The binder covered a largely helical surface on a bacteriocin immunity protein from Loigolactobacillus. Two helical stretches and the loop between them formed most of this site, where nonpolar side chains lay among serine, threonine, glutamine and several positively charged residues.

Target sequence: MMTKQVKVQQLELLTKWALADPAINTDVELVTLLREIQVAAVKGQLFYDDRQQFQPLVSRYTRQHQMRTPTVLTKLLALVRTPRAWSGL

Starting minibinder, 88 residues: DFRYLFRRSSRRIERLFLLFIRWFAEQFDELLEEEIEERELEKALMRKFLEILRRKGGRGSEDEIEDEFIDFMLDILVRIERRELEND

Backbone model:
Amino acid sequence: MMTKQVKVQQLELLTKWALADPAINTDVELVTLLREIQVAAVKGQLFYDDRQQFQPLVSRYTRQHQMRTPTVLTKLLALVRTPRAWSGL
Amino acid sequence: DFRYLFRRSSRRIERLFLLFIRWFAEQFDELLEEEIEERELEKALMRKFLEILRRKGGRGSEDEIEDEFIDFMLDILVRIERRELEND
């Protein structure tokens, strides 16, 4: 089970690595969102993709790069995906 | 049987499906650790691909078909990553 502090540390680490990757950091829309996540993480805050903006950008990246998805982006997707509404737990 | 499914589709959509199968095979070692049988996975992939084709059907929305298929692939990868994060 991952605590808030660990999630924030992972968000900061993973955004740093993604923004340093030359394959990723030329994509302006991805960089913009990655920096938003990074800013929240530096402040000790979680980031949730409430507008569902991140996955479409990663999908587009994947299509443009021969169906290859960098693992750093899938890890970030998992950390920022909003919880679904509870369905009767 | 795949060849009949692609006789009317564009080469781009056929290529997308073949790239998707290759991509899934590359991820397969992680999937096999848990519970997913290759044969059932192939059936689920084909069913989803055909479902997307029916919904987007016919007219040259190839980018939209690709994006939706890629979204499906990403959902699987994200589920794997979330499980690994939760288990450690």

All structures and binding outcomes here were computed rather than measured.

Binder helix 4 supplied most of the starting interface, with I70, L74 and V78 resting on the target and acidic side chains pairing with target R63, K75 and R81. Helix 2 added contacts around target M67. Each mutant was made from the parent sequence, meaning the best design up to that point, and edited positions always refer to the binder.

## Mutant 1

The edits were D to W at position 63 and D to N at position 71, both in helix 4. D63 had formed a salt bridge with target R63, and D71 had hydrogen-bonded to target Q55 and S59. The predicted consequence was essentially preserved binding, and the parent sequence was kept. W63 lay against target R63, N71 bonded to target Q55, and binder D67 picked up target S59, so new contacts may have offset those lost.

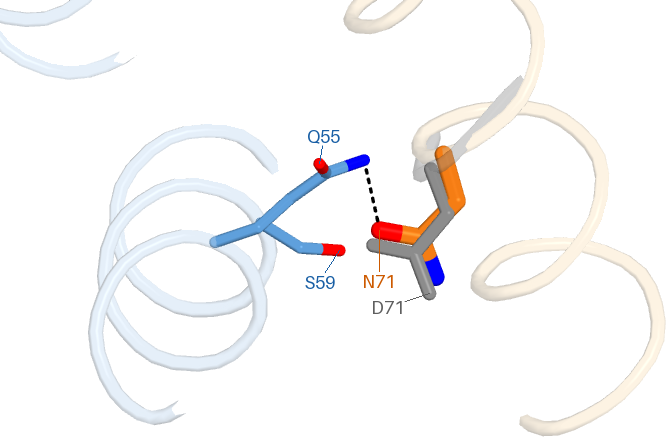
D to N at position 71 beside target Q55 and S59, with the old side chain gray, the new one orange and target residues blue. Each close-up shows one of several predicted models, with close polar atoms joined by dashes; a bond that most other predictions lack is treated as absent in the text.

## Mutant 2

E to R at position 66 was paired with L to F at position 74. In helix 4, E66 had touched target R63, while L74 had sat against target Q55, V58, S59 and T69. This mutant was expected to bind far less tightly than the parent sequence and was dropped. It could not be placed reliably on the target. Charge repulsion from target R63 and crowding by the phenyl ring were both plausible causes.

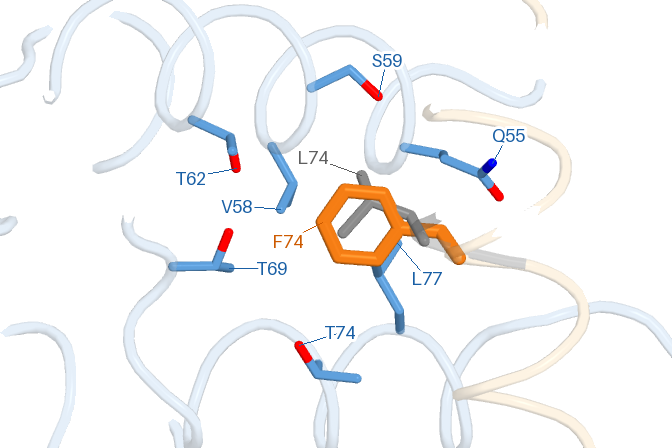
L to F at position 74, with target residues including Q55, V58, S59 and T69.

## Mutant 3

This mutant combined W to Y at position 23, in helix 2, with V to W at position 78, in helix 4. W23 had grazed target M67, and V78 had contacted target L77, A78 and R81. The pair was predicted to be highly detrimental to binding and was discarded. The modelled arrangement was uncertain. Tryptophan may have been too large for the valine's space, although this mutant did not separate the edits.

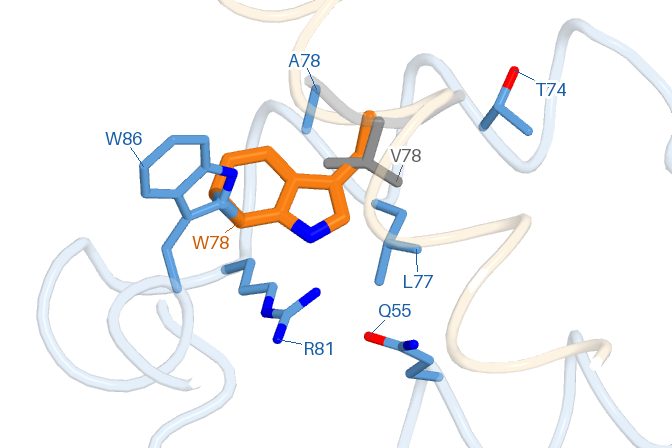
V to W at position 78, near target L77, A78, R81 and W86.

## Mutant 4

Helix 4 received E to T at position 66 and I to L at position 80. E66 had rested on target R63, whereas I80 had no consistent target contact. The computed result was strengthened binding, and this became the parent sequence. T66 touched both R63 and M67 of the target, L80 stayed out of contact, and binder D71 moved a hydrogen bond from target S59 to Q55. Threonine's methyl group may have suited the nearby methionine, but neither edit was tested alone.

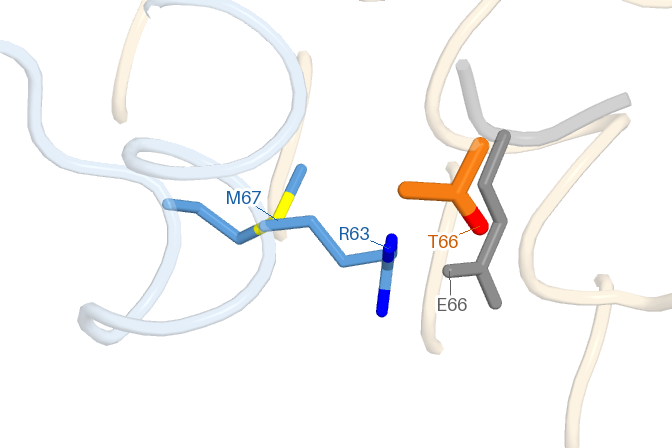
E to T at position 66, with target R63 and M67.

## Mutant 5

L to G at position 74 accompanied E to Q at position 81, also in helix 4. L74 had contacted target Q55, V58, S59 and T69, and E81 had formed a salt bridge with target K75. Binding was predicted to be much looser than for the parent sequence, which was retained. No dependable complex emerged. Glycine removes a central nonpolar side chain and tends to destabilize helices, though the lost charge pair could also have mattered.

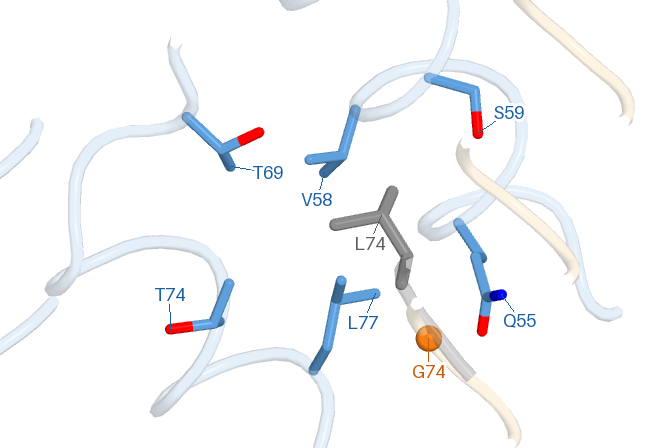
L to G at position 74, overlaid on the parent's pose near target Q55, V58, S59 and T69.

## Mutant 6

V to W at position 78 was now made alone. The valine had nestled against target L77, A78, R81 and W86. The edit was modelled as severely detrimental to binding and was not kept. The binder's placement was again uncertain. This edit was thus sufficient for a large loss, probably because an indole ring could not fit so close to the target helix.

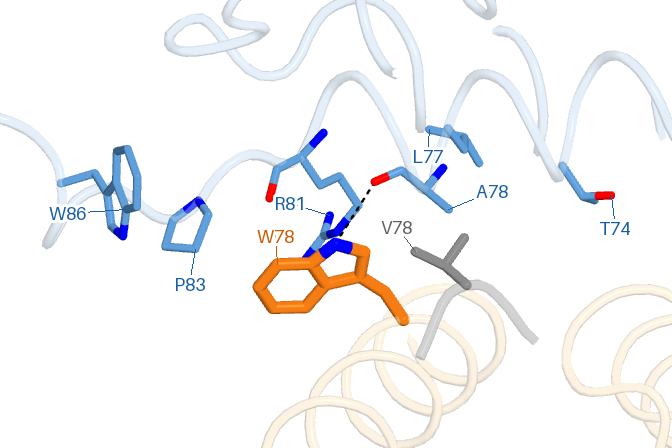
V to W at position 78, with target residues including L77, A78, R81 and W86.

## Mutant 7

The single edit was D to E at position 75, a helix 4 residue that had formed a salt bridge with target R81. The predicted consequence was weakened binding, so the parent sequence stood. E75 maintained the bridge, and binder L77 gained a contact with target T74. These contacts did not explain why the longer side chain fared worse.

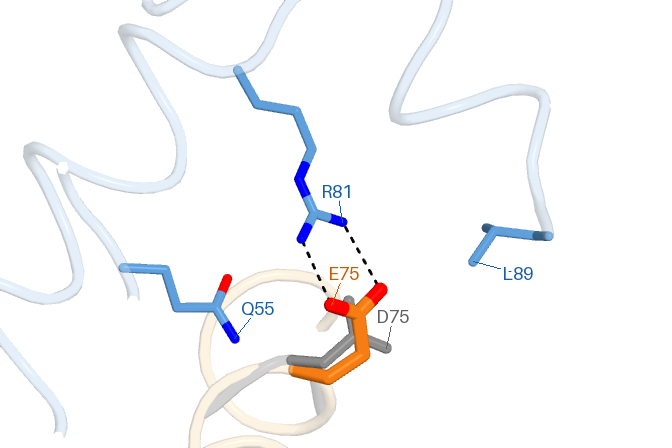
D to E at position 75, with target Q55, R81 and L89.

## Mutant 8

Near the end of helix 4, the edits were E to L at position 81 and L to M at position 85. E81 had paired with target K75, and L85 had touched target M2 and L79. The mutant was expected to bind more tightly than the parent sequence and replaced it. L81 lay against target T74, K75 and A78, while M85 kept its predecessor's partners and added target A78, which binder R82 also reached. Broader nonpolar coverage from the pair may have outweighed the lost salt bridge.

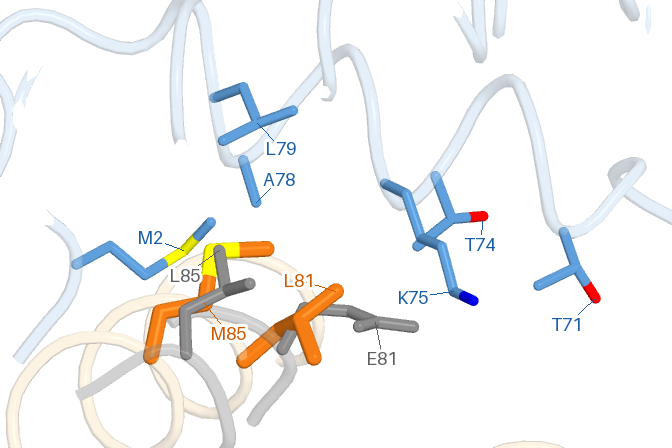
E to L at position 81 and L to M at position 85, near target M2, T74, K75, A78 and L79.

## Mutant 9

L to Y at position 5 altered a helix 1 residue that had made no lasting contact with the target. The edit was predicted to be roughly neutral for binding and was not carried forward. The tyrosine also stayed clear of the target, which probably explained the tolerance.

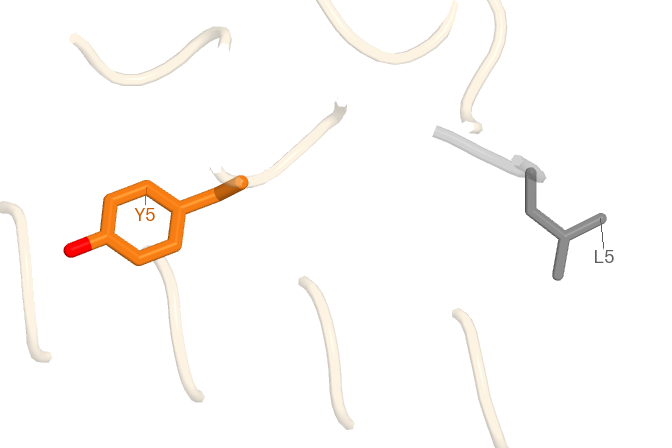
L to Y at position 5, with the old binder overlaid on the new pose and no target residue near enough to draw.

## Mutant 10

R to T at position 59, in a loop, was combined with R to N at position 82, in helix 4. R59 had no regular target partner. R82 had hydrogen-bonded to the backbone of target A78 and R81 and leaned on both, as well as on target W86. The computed effect was largely preserved binding, leaving the parent sequence unchanged. N82 touched only target W86, and binder L81 and M85 lost some packing. The arginine's contacts therefore seemed dispensable.

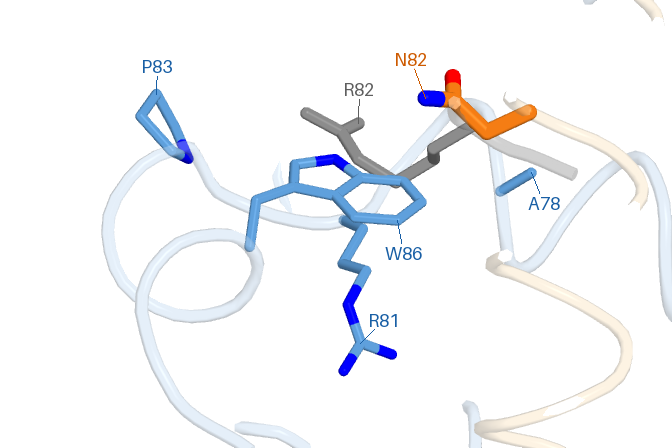
R to N at position 82, with target A78, R81, P83 and W86.

## Mutant 11

The edits were I to Q at position 70 and D to E at position 71. I70 had sat among target S59, T62, R63 and M67, and D71 had hydrogen-bonded to target Q55 and S59. This mutant was predicted to bind far less tightly than the parent sequence and was set aside. It had no well-defined bound position. A polar amide may have been costly to bury at position 70, and the longer acid may have disturbed the adjacent hydrogen bonds.

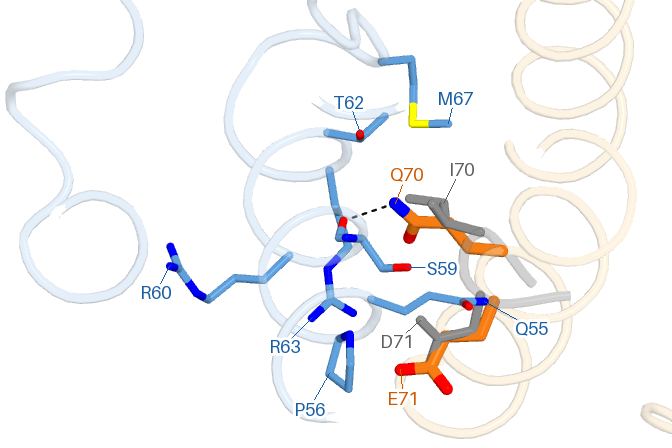
I to Q at position 70 and D to E at position 71, near target Q55, S59, T62, R63 and M67.

## Mutant 12

D to W at position 67 replaced a helix 4 residue that had lain against target R63 in a salt bridge. The edit was expected to be detrimental to binding and was rejected. W67 still touched the arginine but could not pair with its charge, a likely reason for the decline. Nearby, binder W23 shifted from target R68 to T62 and M67, while binder L16 and T66 lost that methionine.

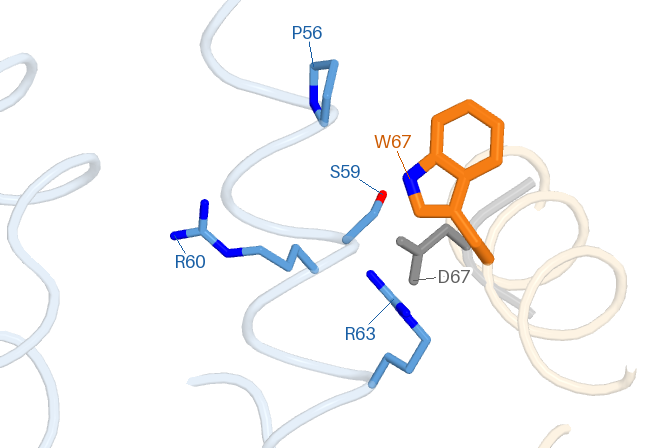
D to W at position 67, with target P56, S59, R60 and R63.

## Mutant 13

Helix 4 received D to P at position 63, D to L at position 67, D to Y at position 75 and E to T at position 86. D63 and D67 had formed salt bridges with target R63, D75 had paired with target R81, and E86 had shared a backbone hydrogen bond with target M1. The predicted consequence was greatly weakened binding, and none was kept. Without a trustworthy structure, the cause remained open, but lost charge pairing and a proline within a helix were both candidates.

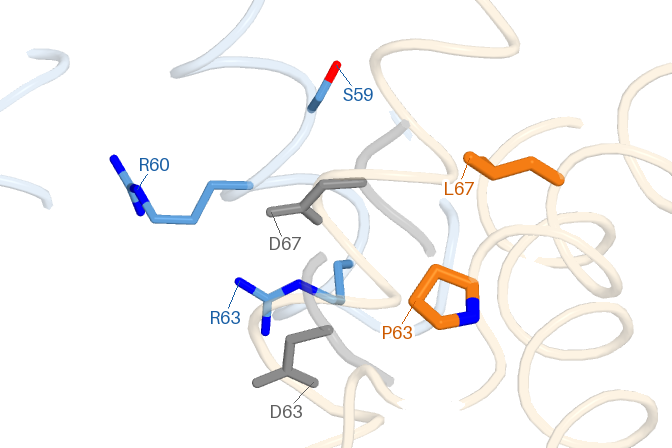
D to P at position 63 and D to L at position 67, overlaid on the parent's pose beside target S59, R60 and R63.

## Mutant 14

The edits were L to A at position 19 and A to K at position 25 in helix 2, D to S at position 75 in helix 4, and N to K at position 87 in the tail. L19 had touched target M67, A25 had no steady partner, D75 had paired with target R81, and N87 had brushed target M1. The mutant was computed to bind more tightly and became the parent sequence.

S75 hydrogen-bonded to target Q55, while A19 and the new lysines made little or no contact. Binder L16 and T66 left target M67, and binder W23 moved from target R68 onto T62 and M67, hydrogen-bonding to target T69. The smaller alanine may have made room for that ring, but no edit could be credited individually.

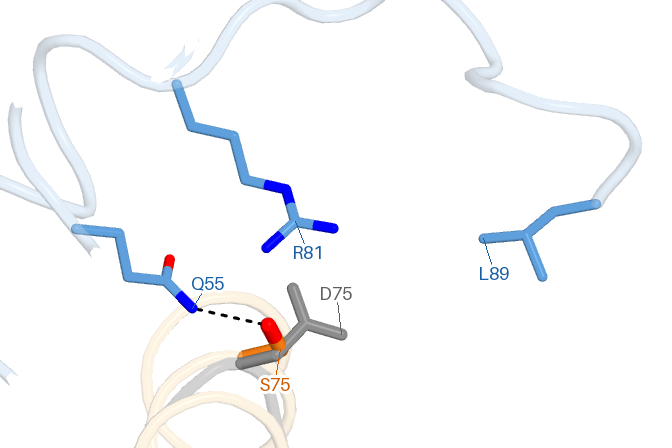
D to S at position 75, with target Q55, R81 and L89.

## Mutant 15

L to I at position 74 came with M to Q at position 85. L74 had contacted target Q55, V58 and S59, and M85 had covered target M2, A78 and L79. Together they were predicted to be strongly detrimental to binding and were dropped. I74 retained only target Q55, and Q85 only target M2. Isoleucine branches closer to the backbone than leucine, and glutamine is more polar than methionine, so either could have spoiled a nonpolar fit.

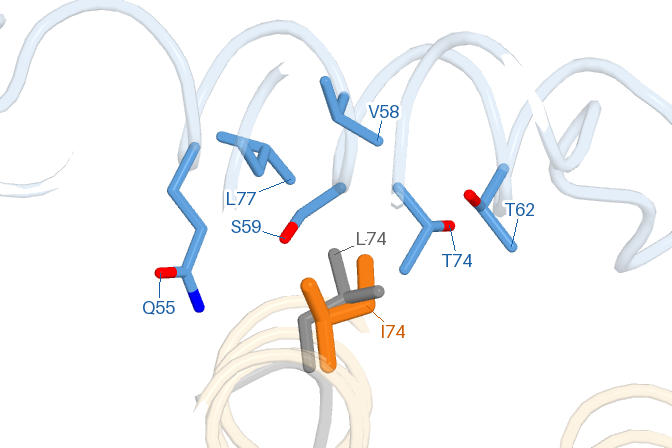
L to I at position 74, near target Q55, V58, S59 and L77.

## Mutant 16

F to I at position 20 and L to Y at position 31, in helix 2, were joined by D to N at positions 71 and 88. F20 had touched target M67, and L31 had rested on target T71, T74 and K75. D71 had bonded to target Q55 and S59, while the terminal D88 had grazed target M1. The modelled result was weakened binding, so the parent sequence stayed.

I20, N71 and N88 kept the same partners, but Y31 lost steady contact and binder E30 left target T71. A poor fit for the larger tyrosine was a plausible, though unisolated, cause.

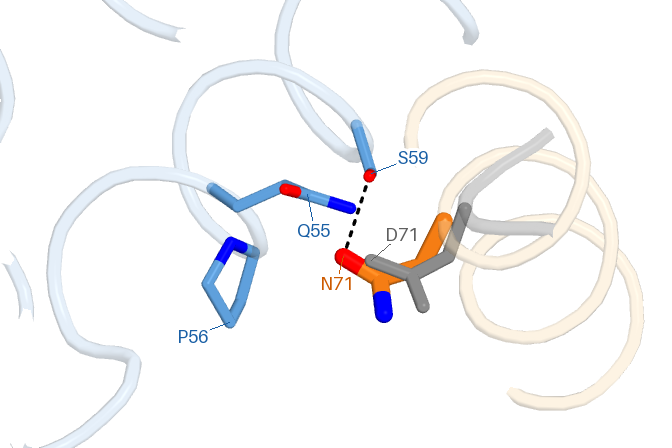
D to N at position 71, with target Q55, P56 and S59.

## Mutant 17

This mutant carried L to N at position 31 and D to S at position 67. L31 had contacted target T71, T74 and K75, and D67 had formed a salt bridge with target R63. It was expected to bind much less tightly than the parent sequence and was discarded. N31 reached only target T74, and S67 offered target R63 just a hydrogen bond. Reduced nonpolar contact and the missing negative charge may both have contributed.

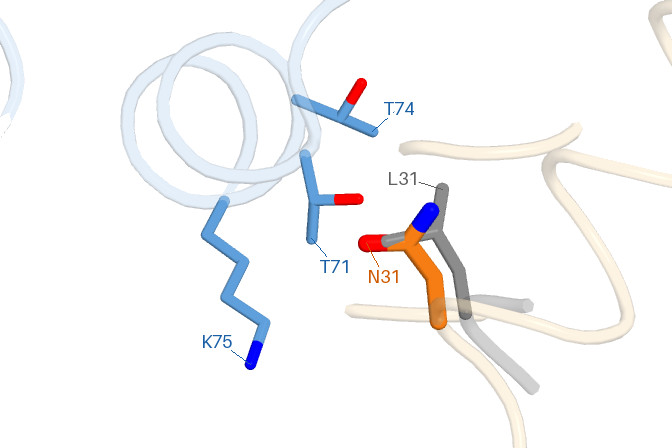
L to N at position 31, with target T71, T74 and K75.

## Mutant 18

I to R at position 70 was paired with D to N at position 88. I70 had lain among target S59, T62, R63 and M67, whereas D88 had scarcely reached target M1. The pair was computed to be very detrimental to binding, and the parent sequence was retained. No reliable arrangement was found. The arginine seemed the likelier cause, since it put a long, positive side chain into a packed site beside target R63.

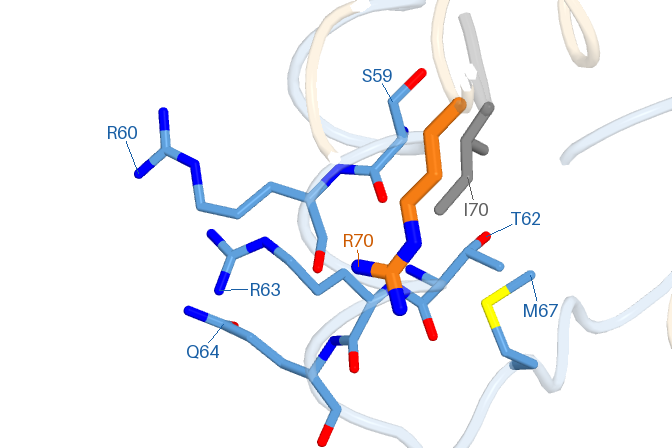
I to R at position 70, overlaid on the parent's pose near target S59, T62, R63 and M67.

## Mutant 19

F to A at position 20 removed a helix 2 ring that had rested on target M67. The predicted consequence was strengthened binding, and the edit was kept. A20 only skimmed the methionine, and binder R82 no longer sat close to the like-charged target R81. Removing the ring may have eased crowding around target M67, although the contacts gave no clear explanation.

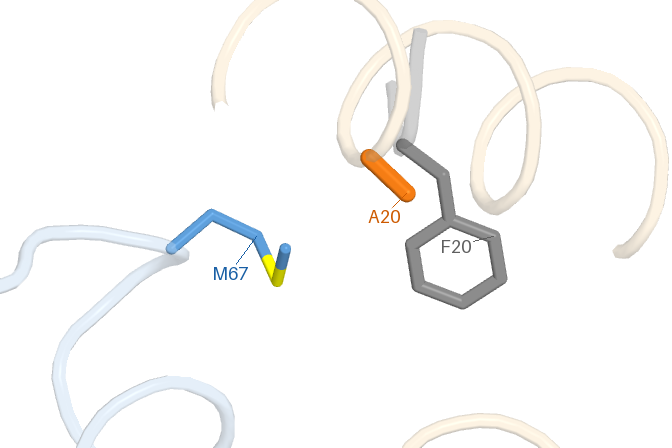
F to A at position 20, with target M67.

## The resulting design

Mutant 19 was the best design overall, with predicted binding far stronger than at the start. It accumulated the edits of mutants 4, 8, 14 and 19, giving the binder A19, A20, K25, T66, S75, L80, L81, M85 and K87.

Final sequence: DFRYLFRRSSRRIERLFLAAIRWFKEQFDELLEEEIEERELEKALMRKFLEILRRKGGRGSEDEITDEFIDFMLSILVRLLRREMEKD

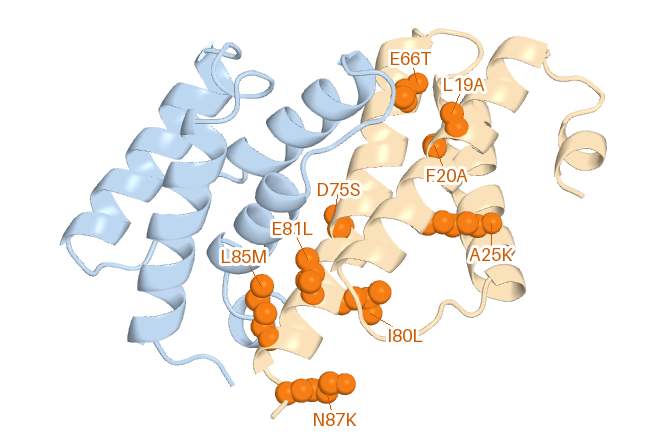
The whole final complex, with the target pale blue, the binder pale orange and side chains that differ from the start as orange spheres.

The predictions favored a closely fitted nonpolar stripe along binder helix 4. It comprised isoleucine at position 70 against target S59, T62, R63 and M67, leucine at 74 against target Q55, V58, S59 and L77, and a compact valine at 78 against target L77, A78 and R81. Leucine at 81 and methionine at 85, introduced together, extended it around target A78.

Polar contacts flanked this stripe. Aspartate at position 67 was preferred opposite target R63, whereas the acid at position 63 appeared replaceable. Aspartate at 71 and serine at 75 hydrogen-bonded to target Q55. On helix 2, the favored arrangement had alanines at 19 and 20, tryptophan at 23 over target T62 and M67, and leucine at 31 against target T71, T74 and K75.

Single edits argued against tryptophan at position 67 or 78 and glutamate at 75. Less directly, combined edits argued against polar residues at 31, 70 or 85, a change of shape at 74, and proline at 63. Overall, the predictions rewarded well-fitted nonpolar side chains and a negative charge facing target R63 over added bulk at the interface.